Scientist: What is the target?

Colleague: It is uS11, a protein of the small ribosomal subunit, from Rickettsiales. The site is mostly a surface of strands, with an adjoining loop.

Scientist: Here is the target sequence: MAKKVVYSGIVHVVASFNNTYVCVTDLNGCVIAWSSSGANNFKGSKKSTPYAAQIAARSAITKAYDQYGLRAATVKISGPGAGRESAVRAVAEKVIVTAIEDRTPVPHNGTQPPKRRRI

The starting binder is this nanobody: QVQLVESGGALVQPGGSLRLSCAASGFSIKDKVTRWYRQAPGKEREWVAGMSDVFDIRSYEDSVKGRFTISRDDARNTVYLQMNSLKPEDTAVYYCNVMDDEDYWGQGTQVTVSS

Predicted complex (target, then binder):
């Protein structure tokens, strides 16, 4: 039923201490794919492992690749969890990562803004 | 017991406004992805708007962008959809959706935009 093609999109990764959440949106922010380490049957402390994060990211990106034709993405990462790097690597297995934005919050009062990377 | 109840649907004239509410019980919406969908007669259900504080997302389908605003009040455990500049094309049953380990859906509220 989906006739929509999303060649370029945004992968959102939130790596918390006890889960890794991944969704893929188009450039307008419409969610086209979603997963988490919990949704992939990891339980308890295993939900926060780099491997569980890799599986969650692979699940979400594969859905977007297969169903919407995703080929390129900006990755927006936030949170302190161990799965950050593993999730980004899993995304890069399927699509070209055009930029990585670290959105980990910093206090607004007197600290540097979140840095951006251009690739 | 998890429940979502939509309210606020009504008959309005073109150009009018409505605010839909979706009250959640049995769980907190604070950390969840919340979305609004709609289904017009004879058409497939379509996504309208979504928000998530986890992902820092507030997003809208193109035909409603600038006219509809999704919001929520975590203290009241309620999601809202403010609909302005309503058009006959907006006539549909509007459904609240919350993503968790499984999706939860409300029963829907009818919005009719007609002269």
């Amino acid at each position: 039923m989906a006739k929509k093609v999303v060649y370029s999109g945004i992968v959102h990764v939130v790596a918390s201490f006890n889960n890794t959440y991944v969704c893929v949106t188009d450039l307008n922010g419409c969610v086209i794919a979603w997963s988490s380490s919990g949704a992939n049957n990891f339980k308890g402390s295993k939900k926060s492992t780099p491997y569980a994060a890799q599986i969650a990211a692979r699940s979400a990106i594969t859905k977007a690749y297969d169903q919407y034709g995703l080929r390129a993405a900006t990755v927006k990462i936030s949170g302190p969890g161990a799965g950050r790097e593993s999730a980004v690597r899993a995304v890069a297995e399927k699509v070209i990562v055009t930029a990585i934005e670290d959105r980990t919050p910093v206090p607004h009062n007197g600290t540097q803004p979140p840095k951006r990377r251009r690739i | 017991q998890v429940q979502l109840v939509e309210s606020g649907g009504a008959l309005v004239q073109p150009g009018g406004s409505l605010r839909l509410s979706c009250a959640a019980s049995g769980f907190s919406i604070k950390d969840k992805v919340t979305r609004w969908y709609r289904q017009a007669p004879g058409k497939e259900r379509e996504w309208v708007a979504g928000m998530s504080d986890v992902f820092d997302i507030r997003s809208y389908e193109d035909s409603v962008k600038g006219r509809f605003t999704i919001s929520r009040d975590d203290a009241r455990n309620t999601v809202y959809l403010q609909m302005n500049s309503l058009k006959p094309e907006d006539t549909a049953v509007y459904y609240c959706n919350v993503m968790d380990d499984e999706d939860y859906w409300g029963q829907g509220t009818q919005v009719t935009v007609s002269s």

Numbering runs sequentially along each chain, without an antibody scheme. How do they meet?

Colleague: The binder's CDR2 lies against the target's strands around H12, V14 and Y21 and reaches its loop at G29. Binder M99 in CDR3 meets target W34, and framework W47 rests on target C30. All structures and binding outcomes here are computed, not measured.

Scientist: The first round is F55H+D100E. Binder F55, in CDR2, nestles against target H12, V14, Y21, V22, C23 and W34, while D100, in CDR3, grazes W34. What happens?

Colleague: The modelled interaction gets much weaker, with no reliable pose. Histidine may be too polar for that largely hydrophobic patch, though either mutation could be responsible.

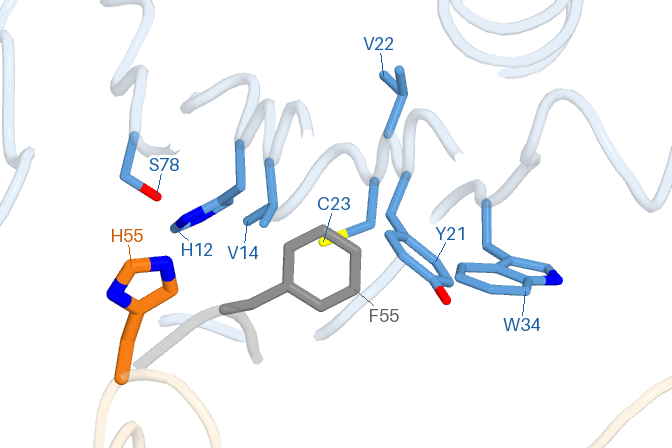
F55H overlaid on the earlier pose near target H12, Y21 and W34, with the old side chain gray, the new one orange and target residues blue. Only one of the repeated predictions is pictured each time, with dashes for its possible hydrogen bonds; the discussion ignores those that don't recur across predictions.

Scientist: Next is I57P+S59K, both in CDR2. I57 leans on target H12, and S59 sits against target G29, hydrogen bonding to its backbone.

Colleague: That ranks far lower, and its placement is uncertain. Proline may distort the backbone, and lysine may not fit where serine's short hydroxyl group does.

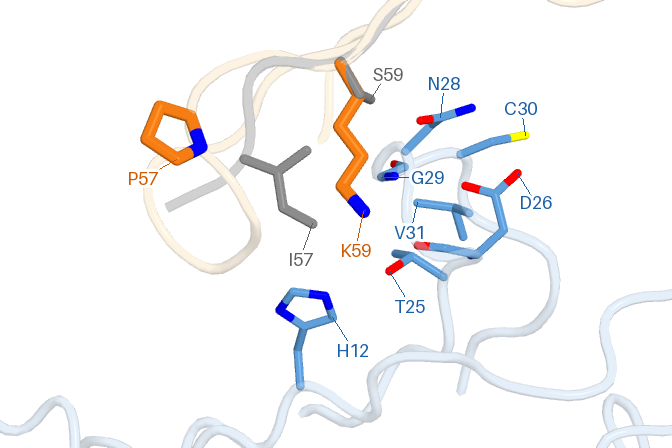
I57P+S59K overlaid on the earlier pose, beside target H12, T25 and G29.

Scientist: What about F55G+D100L, replacing the ring on the strands and the aspartate near target W34?

Colleague: It is predicted to bind much more weakly, and no pose is convincing. Glycine has no side chain to cover the patch, a likely cost, although D100L is not tested separately.

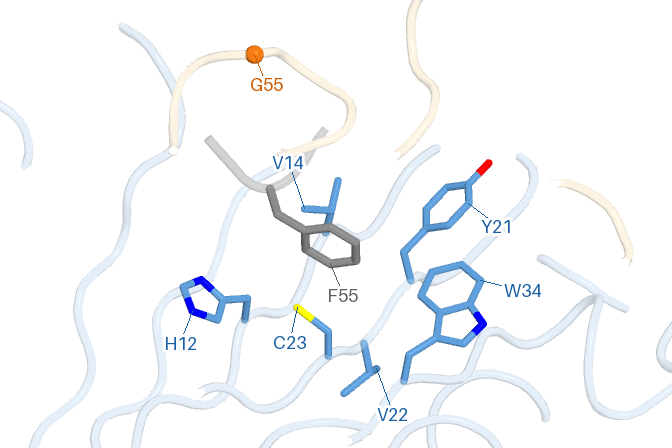
F55G overlaid on the earlier pose, facing target V14, Y21 and W34.

Scientist: F55N+S59A changes that ring along with the serine bonded to target G29.

Colleague: Together they are expected to reduce affinity sharply, leaving the binding mode unresolved. Asparagine is small and polar, and alanine lacks a hydroxyl, so both contacts could suffer.

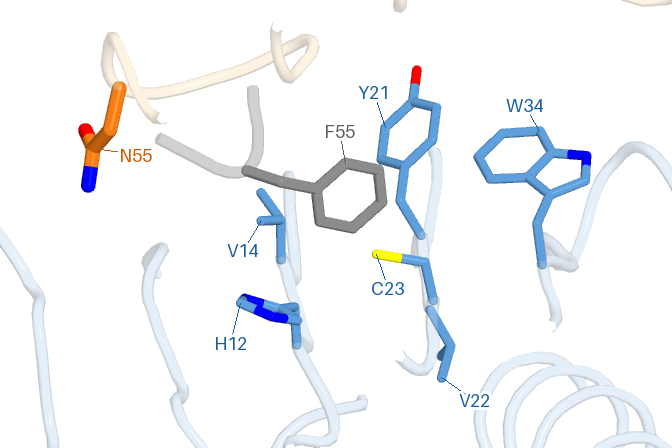
F55N overlaid on the earlier pose, near target H12, Y21 and C23.

Scientist: And F55I+S59T, at those same contacts with the strands and the loop?

Colleague: Again the design ranks far lower, without a dependable pose. Isoleucine stays hydrophobic and threonine keeps a hydroxyl, but both branch near the backbone, so shape may matter too.

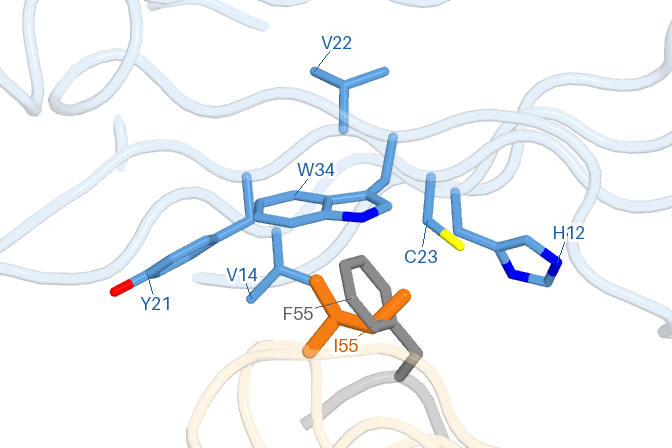
F55I among target V14, Y21 and W34.

Scientist: Now D56E+S59R in CDR2. D56 only brushes target R103, and S59 has its bond to G29.

Colleague: The pair is predicted to diminish binding, and the pose is unsettled. Arginine may be too long to tuck against the loop, but the longer glutamate could contribute.

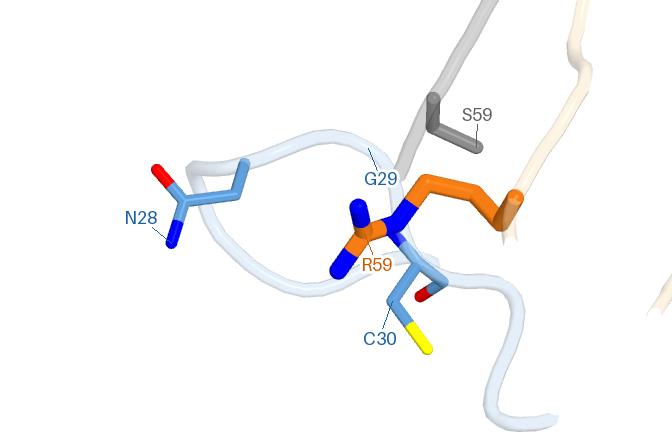
S59R beside target N28, G29 and C30.

Scientist: What does F55L do alone, where the ring spans target H12 through to W34?

Colleague: The modelled interaction gets weaker, with no trustworthy placement. This isolates position 55 and suggests that hydrophobicity is not enough: a broad, flat ring probably covers the strands better than leucine.

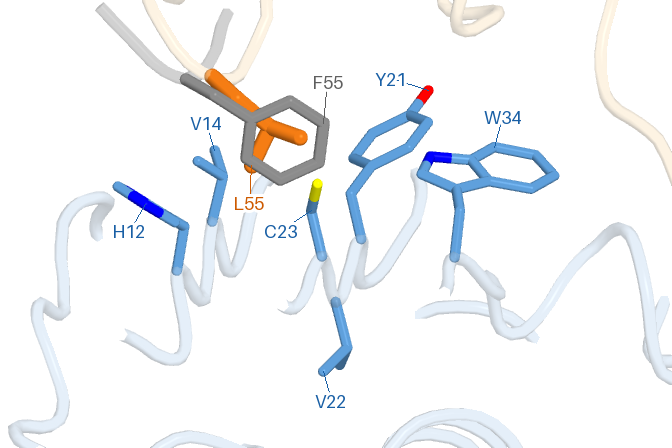
F55L facing target H12, Y21 and W34.

Scientist: Then D101S, in CDR3. The aspartate has no consistent contact with the target.

Colleague: It is predicted to bind more tightly and becomes the working design. Serine makes no lasting contact either, so contacts don't explain the gain. Removing a charge from this acidic loop might change its shape.

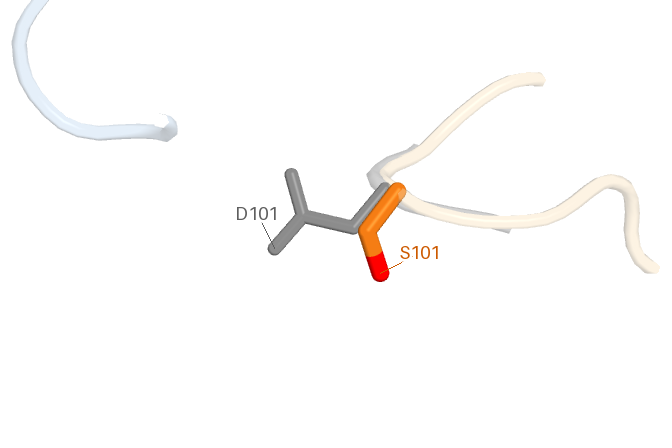
D101S with the old binder overlaid on the new pose and no target residue close enough to draw.

Scientist: How about T34S in the binder's CDR1? That threonine has no regular target contact.

Colleague: It ranks about the same and is not kept. Serine also stays clear of the target, so the missing methyl group seems to matter little.

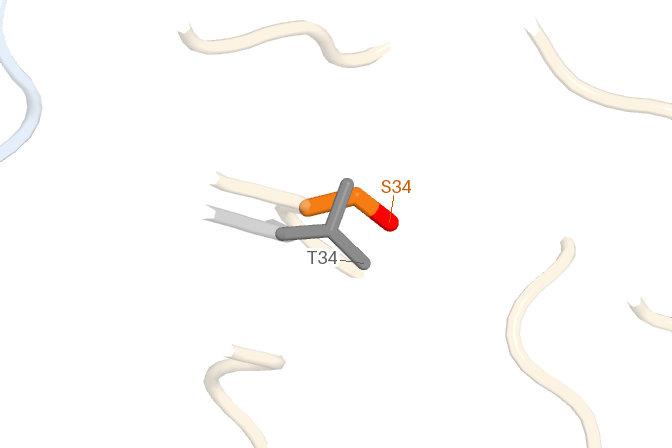
T34S, with no target residue near enough to show.

Scientist: Next, S59N+M99F. S59 bonds to target G29, and in the working design M99 lies against target V31 and A33.

Colleague: This is expected to reduce affinity greatly, and no clear pose emerges. A rigid ring may fit less well than flexible methionine, or asparagine may disrupt the loop contact.

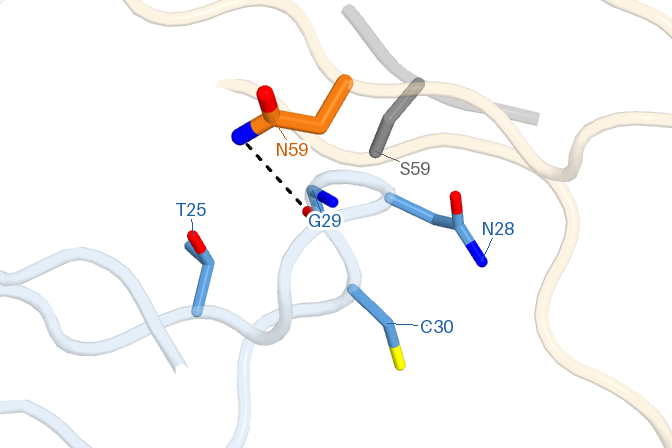
S59N near target T25, G29 and C30.

Scientist: What of T34S+D100G? Binder T34 is off the interface, and D100 just skims target W34.

Colleague: The modelled interaction gets stronger, and both mutations join the working design. G100 still only skims W34, but binder D31 now meets target Y21, and M99 adds target I32. Since T34S alone is neutral, D100G probably makes the difference, at least alongside it, perhaps by letting CDR3 settle closer.

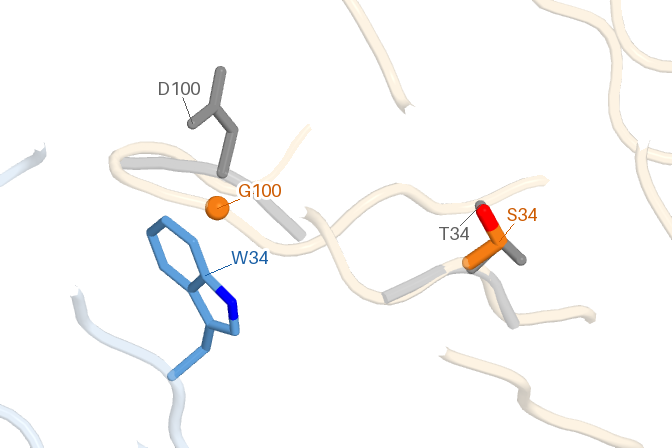
T34S+D100G, with target W34 drawn.

Scientist: Now F55A+M99Y. F55 covers its usual patch, and M99 runs along target V31, I32, A33 and W34.

Colleague: The variant ranks far lower and cannot be placed reliably. Alanine presumably leaves the patch uncovered, and tyrosine may crowd the strand. Neither aromatic at 99 is tested alone, so that reading is tentative.

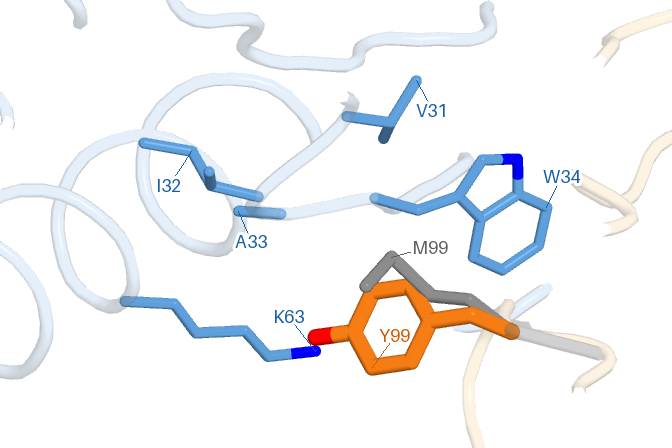
M99Y overlaid on the earlier pose, near target V31, I32, A33 and W34.

Scientist: Consider V33I+I57Q. Binder V33, in CDR1, contacts target V31 and W34, while I57 rests on target H12.

Colleague: They are predicted to diminish binding severely, and the pose is in doubt. Extra bulk at 33 might spoil a close fit, or glutamine might be too polar at 57.

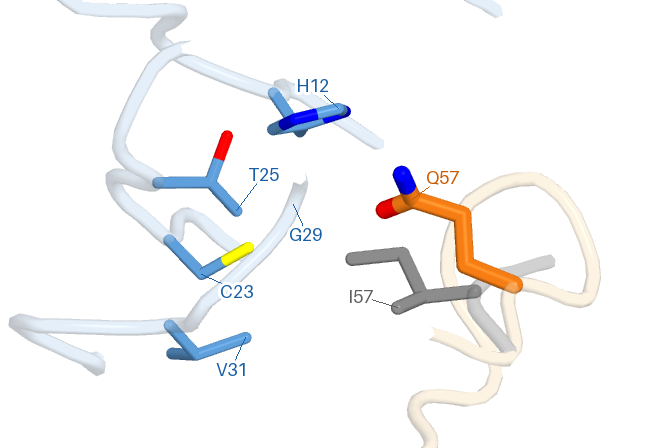
I57Q overlaid on the earlier pose, near target H12, C23 and T25.

Scientist: And K32L+I57L? Binder K32, in CDR1, makes glancing contact with target W34, and I57 still meets H12.

Colleague: These are expected to enhance affinity, and both enter the working design. L32 sits firmly against W34, while L57 lightly touches target H12, C23, T25 and V31. Leucine plausibly suits the tryptophan ring better than charged lysine, but the credit cannot be divided.

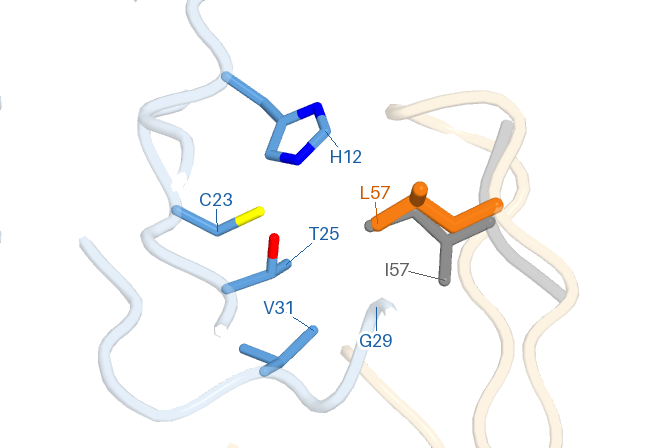
I57L near target H12, C23, T25 and V31.

Scientist: Next is F55M+G100I. The ring's contacts include target W34, which G100 also brushes.

Colleague: It is predicted to bind far more weakly. M55 keeps the rest of the patch but loses W34, and I100 only grazes that tryptophan. Methionine may lack the ring's breadth, and isoleucine may stiffen CDR3.

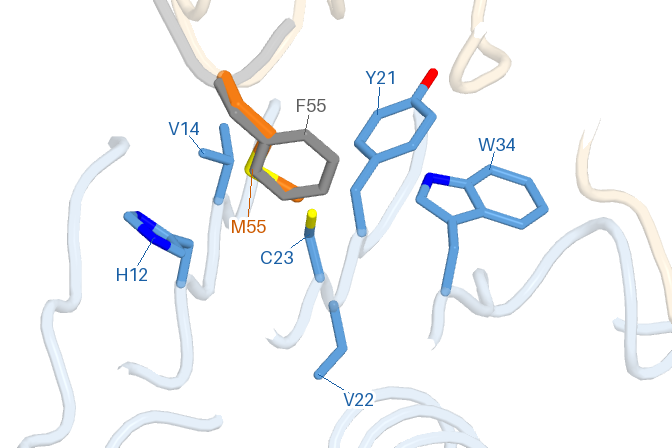
F55M among target H12, Y21, C23 and W34.

Scientist: What about S59T+G100I, changing the serine bonded to target G29 and the glycine at the edge of W34?

Colleague: The modelled interaction gets much weaker. T59 keeps the contact and backbone bond with G29, and I100 still only brushes W34, but binder D31 loses its hydrogen bond to target Y21. G100I appears in both this variant and the previous one, making it a suspect, though it is never isolated.

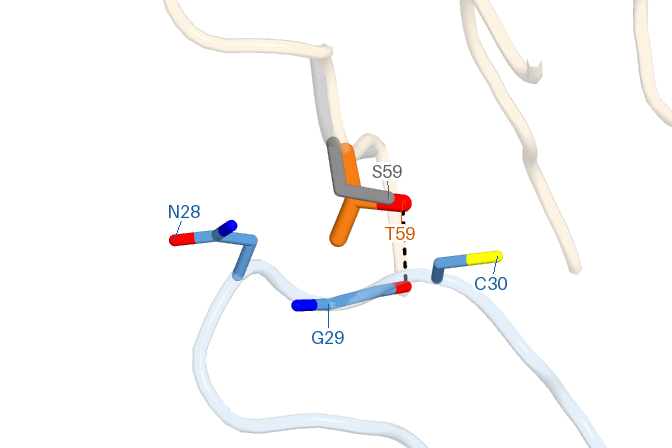
S59T beside target N28, G29 and C30.

Scientist: Which design is best overall?

Colleague: The one carrying K32L+T34S+I57L+D100G+D101S. It ranks far higher than the start, and its interface is predicted with confidence. Its sequence is: QVQLVESGGALVQPGGSLRLSCAASGFSIKDLVSRWYRQAPGKEREWVAGMSDVFDLRSYEDSVKGRFTISRDDARNTVYLQMNSLKPEDTAVYYCNVMGSEDYWGQGTQVTVSS

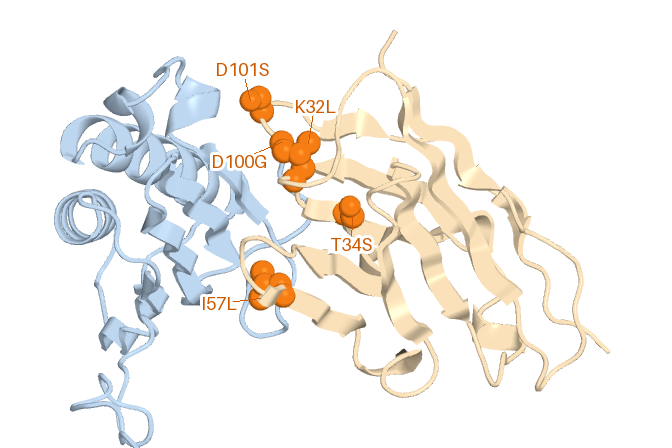
The whole final complex, with the target pale blue, the binder pale orange and side chains that differ from the start as orange spheres.

Scientist: So what does this target want from a binder?

Colleague: The predictions favor hydrophobic cover for its strands. Binder F55 supplies a broad ring, V54 adjoins it on target V14 and Y21, and L32, V33 and flexible M99 gather around target W34. Leucine suits position 57, at least together with L32, and framework W47 covers target G29 and C30.

They also favor hydrogen bonds from binder D31 to target Y21, from R35 to the backbone of target V31, and from small S59 to the backbone of target G29. In CDR3, they prefer glycine at 100 and serine at 101 to the original aspartates.

Above all, they argue against replacing F55. Other changes at 59, aromatics at 99, isoleucine at 33, proline or glutamine at 57 and larger side chains at 100 also look unfavorable, though that evidence comes only from paired mutations.